# Interface mutations in an antibody Fv directed at a Hint domain protein

The target was a Hedgehog/Intein (Hint) domain-containing protein from Hyphomicrobiales.

Target sequence: MAQFDPFASYAVSSMAVGQRHFEIVPSDTEDMAIRPRAIFCAEDGTAIIRDEGGIDLPYPMTAGMTLAFRGVRVLATGTTGTFYGLW

Starting Fv sequence: VH: EVQLVESGGGLVQPGGSLRLSCAASGFTFKNHWMNWVRQAPGKGLEWVGEIRTRSTRYTTHYAESVKGRFTISRDDSKNSLYLQMNSLKTEDTAVYYCARVVFSKLLALLQGDPGPPWGQGTTVTVSS VL: DIVMTQTPLSLSVTPGQPASISCKSSQSLVLPLDMIGLNWVLQKPGQSPQRLIYEVTERDSGVPDRFSGSGSGTDFTLKISRVEAEDVGVYYCMQDKEGLTFGQGTKLEIK

Structure prediction before any mutation:
């Protein structure tokens, strides 16, 4: 029996809950290949996140926290912990 | 009370191999980029290489003088850093230190004590 | 690779007098969050290296306030306002932006 999705016919907006995910590999030189809708903290740490305007800010996070922010890049320098992008 | 304790140094012939260890305590080892630095007798400090954290897939980088001969690894479950040295040369004779990187006061406050400990070093002598 | 160049390579200072060490990098040491990857390390005779200053100006715990760092871009300076006998050793500037690379060292001696 196939799973039923009552939302299958709707377009996915930037405000939609995530349907896909990936582990973020921080980089000082590359933006994330997929710009997420949210960033989930899997292991405690600080994510250094670049926004679309090129501004970098530190986000201290604990495991289980989700940041509803469509960051462009997670930098390697200064980032600790483990993060997933949700999209 | 951050501590880094190197071990495994000794006398080895040219062309030989040696494995150094660094035991870490007093900080969250898995969150820190780690480095090996060496100092030949009567010389200054020279970087050997680095290893980053799991989130960056344990990326390593090496000084040109050791590339292809040395391999840095880590075991986060044992709070341990390693240096595998192969095809050793007399120029590799030095005291080897492990060190951690702390970039700024802000990041140190978010991630722990900012003081980068240097270990006491372990001596490697490469001679016939 | 980022090259670090120190001047002078040797200093002989009368106790109580100031000392100044210059360090130049071949490239900018600016990091994310406007951090600057310039550090000062002291190796006292017979000891392992110890960091004095990180991020250009931040003294490590237990470092006396007679030590001060300054600079920007590629030009940096370590100053000791009043040199004491315990300050003897070799001072290195070190960048931590791309690997760790060190200046040649400045040997500080007491006259």

All structures and binding effects described here were predicted by computation, and none was measured.

## CDR-L1 and the heavy-chain loops

The first variant was H:K30H + L:L33H (H: and L: mark the binder's heavy and light chains, target residues have no prefix, and each chain is numbered sequentially). H:K30 had only grazed E43, whereas L:L33 had rested against I48, D56, L57 and P58. Computed binding went down sharply, and the starting design remained the baseline. The complex could not be modelled reliably. A polar histidine may have suited the largely hydrophobic patch poorly, although the two mutations were not separated.

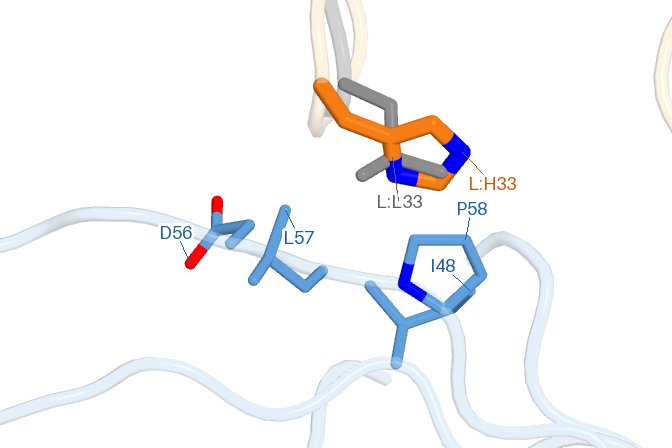
L:L33H beside I48, D56, L57 and P58, with the old side chain in gray, the new one in orange and target residues in blue. Only one of the repeated predictions is pictured each time, with dashes for its possible hydrogen bonds; the discussion ignores those that don't recur across predictions.

H:L109E + H:P116V altered two CDR-H3 residues that had no persistent contact with the target. The variant ranked about level with the baseline and was not kept. Neither new residue engaged the target, which may explain the tolerance, although the contacts of H:T56 with P26 and L:P32 with T77 were lost.

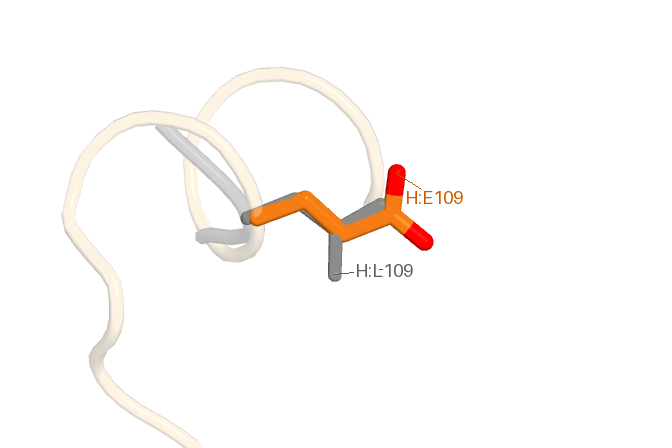
H:L109E, with no target residue near enough to be drawn.

In H:R54Y + L:P32L, the original arginine had formed a salt bridge with E23 and a hydrogen bond to T82, and the proline had lain against L75 and T77. The calculation strongly disfavored the pair. No dependable binding geometry emerged, so the loss of a charge pair and the loss of proline's restraint on CDR-L1 both remained possible causes.

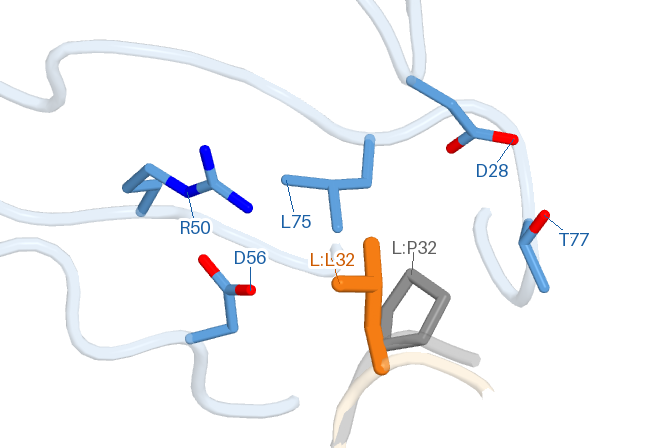
L:P32L among D28, R50, D56, L75 and T77.

H:F103Y + H:Q111G changed two contacting residues of CDR-H3. H:F103 had touched T77, while H:Q111 had hydrogen-bonded to the G78 backbone and leaned on T80. Computed binding was essentially unchanged, and the baseline stood. Tyrosine preserved the T77 contact, as might be expected of a similar ring. Glycine made no lasting contact, and H:L107 also parted from G78. The glutamine's interactions therefore appeared dispensable, unless the tyrosine compensated for their loss.

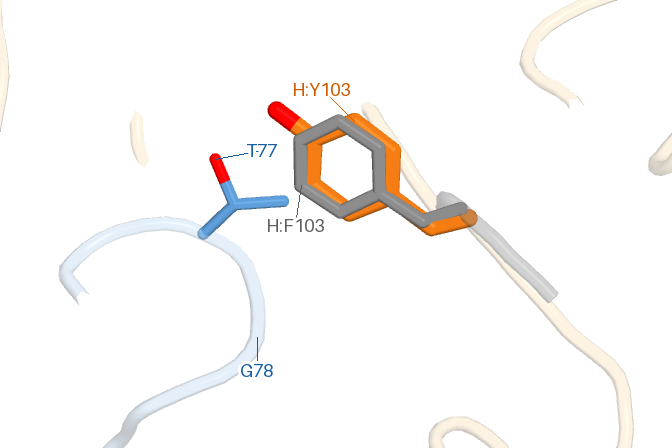
H:F103Y next to T77 and G78.

H:R54Q + H:F103M replaced the arginine that bound E23 and T82 together with the phenylalanine on T77. This variant ranked worse, and the Fv could not be placed with confidence. Glutamine can donate hydrogen bonds but cannot form a salt bridge, while methionine lacks a flat ring, and either difference could have contributed.

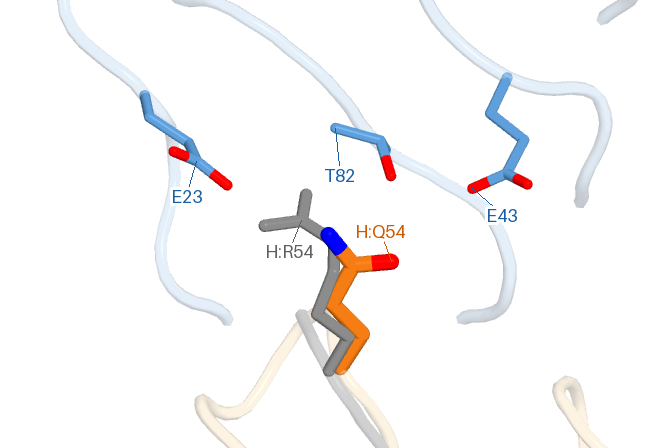
H:R54Q with E23, E43 and T82.

## The heavy chain around T80 and P26

The next variant was H:T53L + H:Q111N. H:T53 had not engaged the target consistently, and H:Q111 had contacted G78 and T80. The modelled interface improved, and this variant became the baseline. Leucine now lay against T80 and asparagine formed a hydrogen bond to the same residue, although H:R57 lost its contact with V25. Threonine offers both a methyl group and a hydroxyl, so a nonpolar partner combined with a polar one plausibly suited it. The gain could not be assigned to either mutation alone.

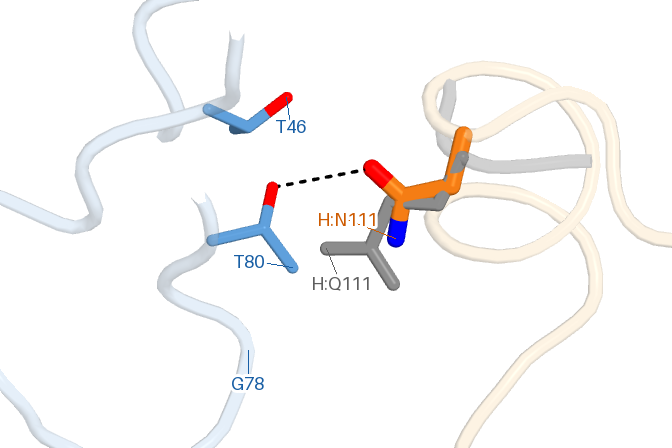
H:Q111N near T46, G78 and T80.

H:S55R + H:T56A exchanged two small CDR-H2 residues that had both rested on P26. The pair was predicted to impair binding severely and was discarded. With no reliable model of the complex, the cause could only be inferred: arginine may have been too large for a position so close to the target, and alanine would have offered P26 less surface than threonine.

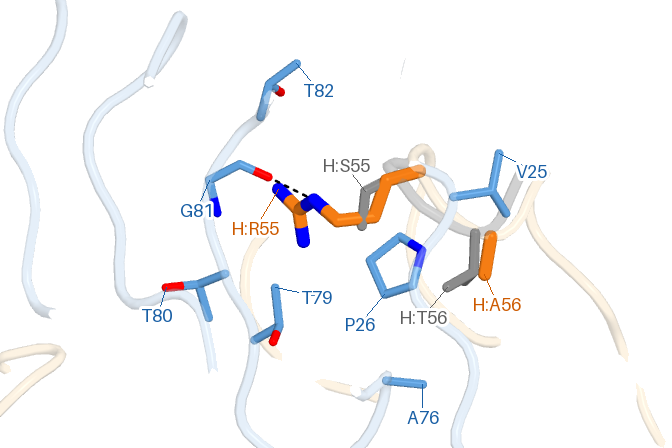
H:S55R + H:T56A with V25, P26, A76 and the stretch from T79 to T82.

In H:W33Y + H:T56I, the tryptophan had covered A76 and T77, and the threonine had met P26. Computed binding went down. Tyrosine only brushed A76 and T77, and isoleucine made marginal contacts with V25, P26 and A76. The smaller ring probably filled the space less well than the indole, and the extra hydrophobic bulk at H:56 produced no firm packing to offset it.

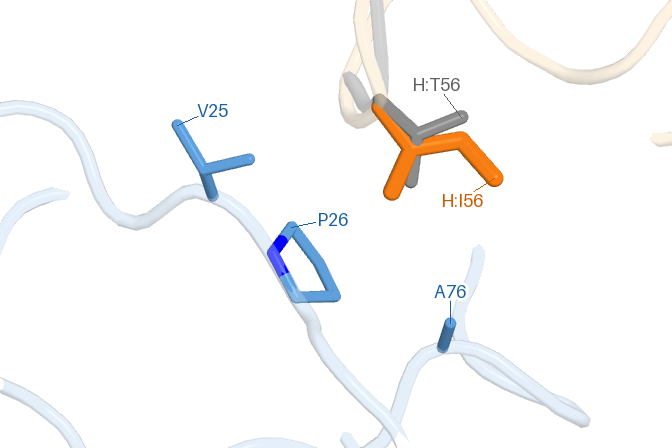
H:T56I beside V25, P26 and A76.

H:W33L + H:R54H again replaced the tryptophan over A76 and T77, this time with the arginine, whose salt bridge in the current baseline was to E43. The calculation disfavored the variant. Leucine had no stable contact with the target, and histidine scarcely reached T82. Both side chains were shorter than those they replaced, so lost packing and a lost charge pair were each plausible explanations.

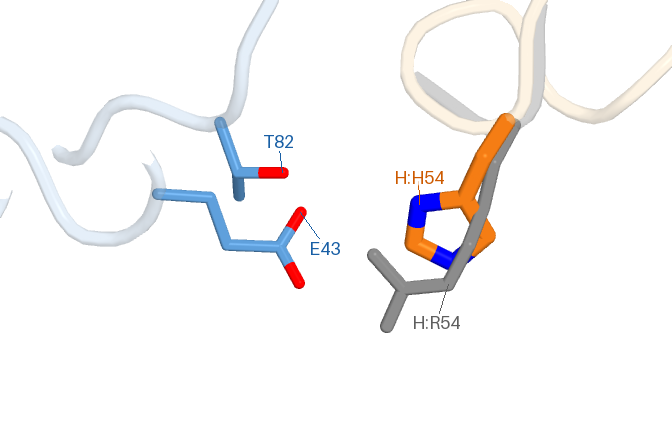
H:R54H with E43 and T82.

H:N31V + H:L53P changed two residues that had both lain against T80. The modelled interface deteriorated markedly. Valine retained the T80 contact but proline did not, and the losses spread further: H:W33 left A76, and both H:S55 and H:T56 left P26. Proline restricts the backbone and lacks an amide hydrogen, so it may have distorted CDR-H2, although a contribution from the valine could not be excluded.

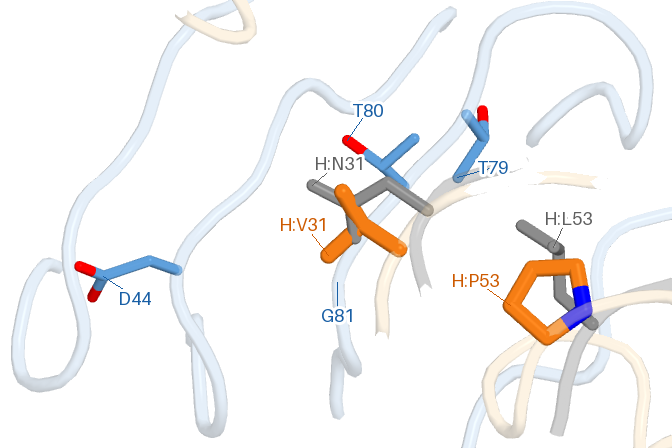
H:N31V + H:L53P near D44, T79, T80 and G81.

## Contacts around A76 and T77

H:R54H + L:L31H combined replacement of the arginine paired with E43 and that of a leucine in glancing contact with T77. The ranking hardly moved, and the baseline was retained. H:H54 again only skimmed T82, while L:H31 settled against T77 and L:L33 lost P58. Either the new contact offset the missing salt bridge, or that bridge contributed little. Because H:R54H was tolerated here, the loss of tryptophan became the likelier cause of the decline with H:W33L + H:R54H.

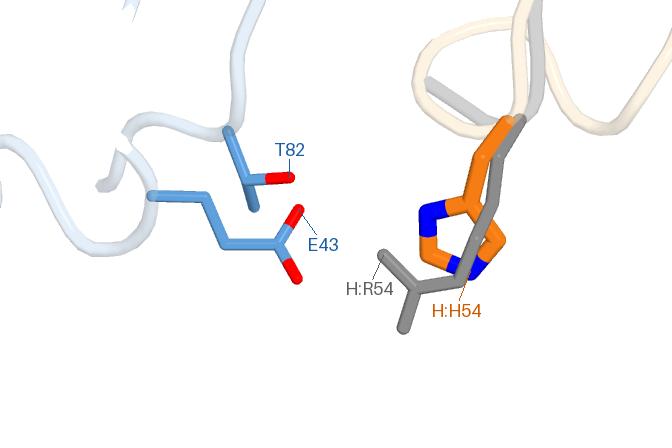
H:R54H shown against E43 and T82.

H:F103R + H:L106K introduced two positive charges into CDR-H3, where the phenylalanine had packed against T77 and the leucine had lightly touched P58. Predicted binding stayed about the same, and neither mutation was carried forward. Arginine and lysine reproduced the respective contacts, presumably through their long aliphatic segments. An aromatic ring thus did not seem essential at H:103.

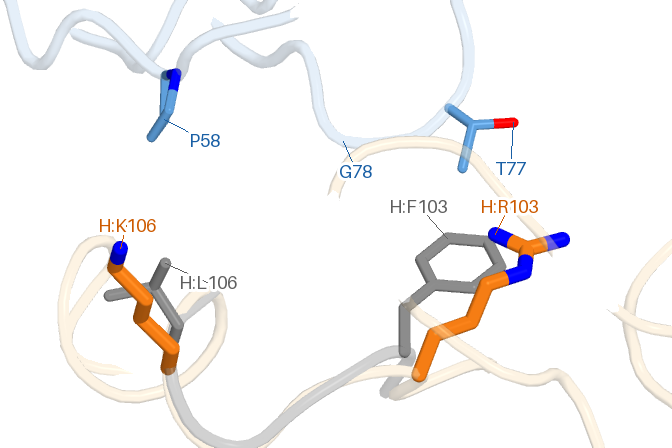
H:F103R + H:L106K with P58, T77 and G78.

In H:T56Q + H:P116N, the threonine had sat against P26, and the proline had made no regular contact. Computed binding went up, and both mutations entered the baseline. Glutamine kept P26, extended its packing to A76 and formed a hydrogen bond to the A76 backbone. H:R57 regained V25, while H:S55 no longer rested on P26. A longer side chain ending in an amide can reach a backbone group that isoleucine cannot bond with, which made glutamine the likelier source of the gain. H:N116 remained out of contact, but an indirect effect on CDR-H3 was possible.

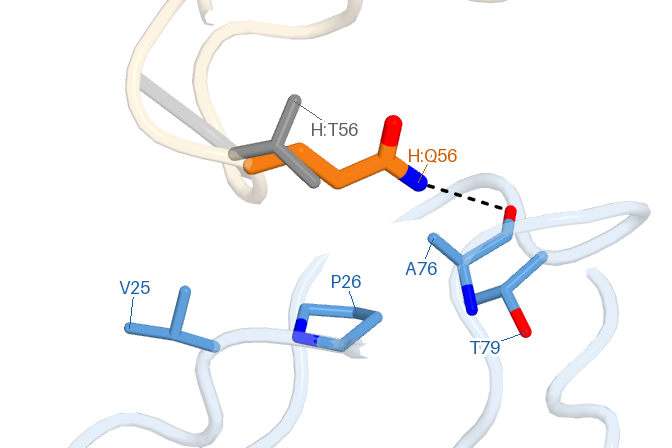
H:T56Q among V25, P26, A76 and T79.

## CDR-H2 and the light-chain loops

H:R52E + H:L53H altered an arginine at the fringe of D28 and A76 and the leucine on T80. The variant ranked far worse than the baseline. Glutamate did not engage the target, histidine exchanged the T80 packing for a hydrogen bond to the T79 backbone, and L:P32 gained a contact with D56. Reversing a charge near the acidic D28 may have been repulsive, and the new hydrogen bond may have been a poor substitute for the leucine's nonpolar contact.

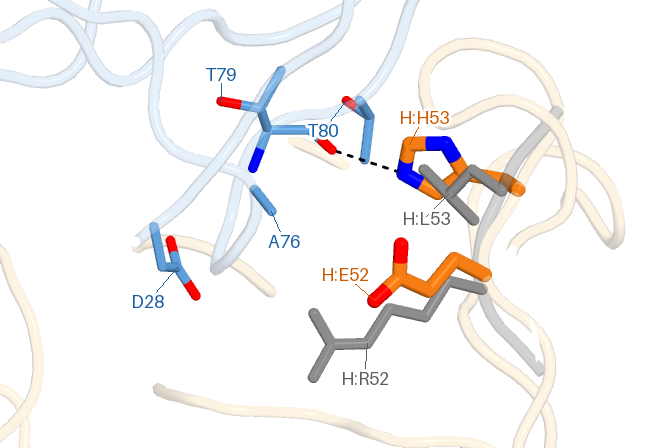
H:R52E + H:L53H near D28, A76, T79 and T80.

H:S55A + L:D96S replaced a serine that by now hydrogen-bonded to the G81 backbone and an aspartate with no sustained target contact. The calculation favored this variant, which became the baseline. Alanine lay in light contact with E23, I24, V25, P26, G81 and T82, while L:S96 stayed clear of the target. A methyl group may have fitted this enclosed site without the cost of burying a hydroxyl, and removing a negative charge may have helped against an acidic surface. The contacts alone did not explain the gain.

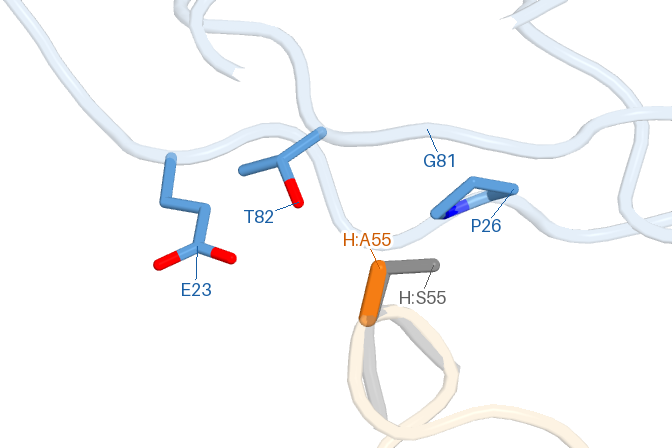
H:S55A surrounded by E23, P26, G81 and T82.

In H:R52K + L:P32L, the arginine had grazed D28 and A76, and the proline had lain against D56 and L75. The pair was predicted to impair binding and was not kept. Lysine conserved the charge but made no persistent contact, and leucine held L75 while losing D56. The shape of the guanidinium group, the rigidity of the proline, or both may have mattered. L:P32L had also been part of an earlier disfavored pair, but was never tested alone.

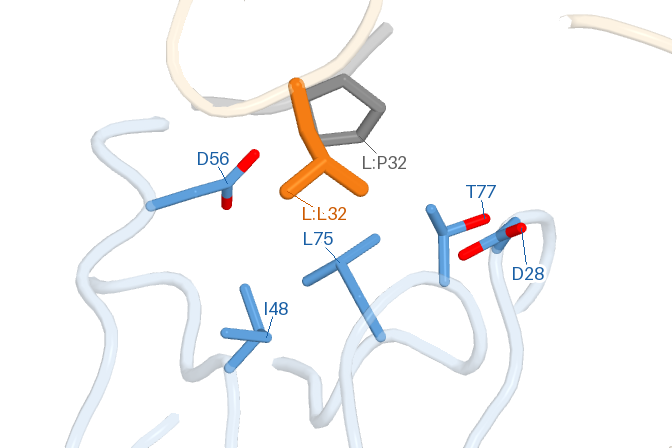
L:P32L with D28, I48, D56, L75 and T77.

## The interface as a whole

The best design carried H:T53L + H:S55A + H:T56Q + H:Q111N + H:P116N + L:D96S. It ranked far better than the starting Fv, and its interface was predicted with moderate confidence.

Final Fv sequence: VH: EVQLVESGGGLVQPGGSLRLSCAASGFTFKNHWMNWVRQAPGKGLEWVGEIRLRAQRYTTHYAESVKGRFTISRDDSKNSLYLQMNSLKTEDTAVYYCARVVFSKLLALLNGDPGNPWGQGTTVTVSS VL: DIVMTQTPLSLSVTPGQPASISCKSSQSLVLPLDMIGLNWVLQKPGQSPQRLIYEVTERDSGVPDRFSGSGSGTDFTLKISRVEAEDVGVYYCMQSKEGLTFGQGTKLEIK

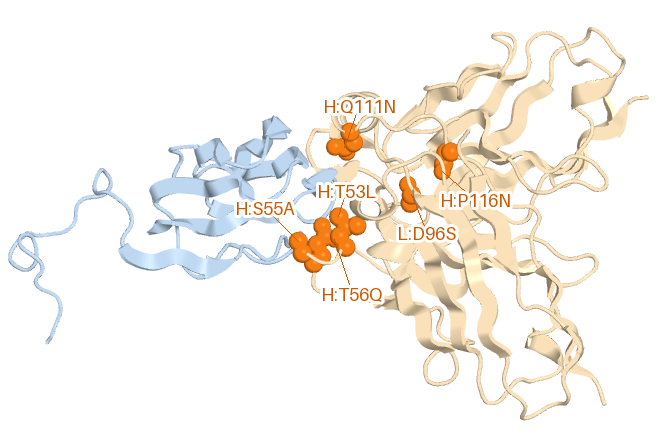
The final complex, with the target in pale blue, the binder in pale orange and the side chains that differ from the start as orange spheres.

The predictions favored a binder that enclosed the target segment from L75 to T82 with a mixture of packing and hydrogen bonds, although every preference was inferred from paired mutations. Around T80, this meant a nonpolar leucine at H:53, the retained H:N31, and a short amide at H:111 that bonded to both T46 and T80. A76 and T77 were best covered by the large ring of H:W33, with glutamine at H:56 spanning P26 and the A76 backbone and a very small residue at H:55. On one flank, H:R54 paired with E23 and E43 and bonded to T82, while H:R57 rested on V25. On the other, L:P32 met D56 and L75, the hydrophobic L:L33 covered the patch around I48 and L57, and H:L110 lay against P60.

The calculations argued against variants with smaller side chains at H:33, bulk at H:55, proline or histidine at H:53, or a replacement for H:R52, particularly an acidic one. They likewise disfavored those with leucine at L:32 or histidine at L:33. Arginine remained the safest choice at H:54, although histidine was tolerated in one pairing. The most latitude appeared in CDR-H3, where H:103, H:106 and H:109 accepted charged residues with little change in predicted binding.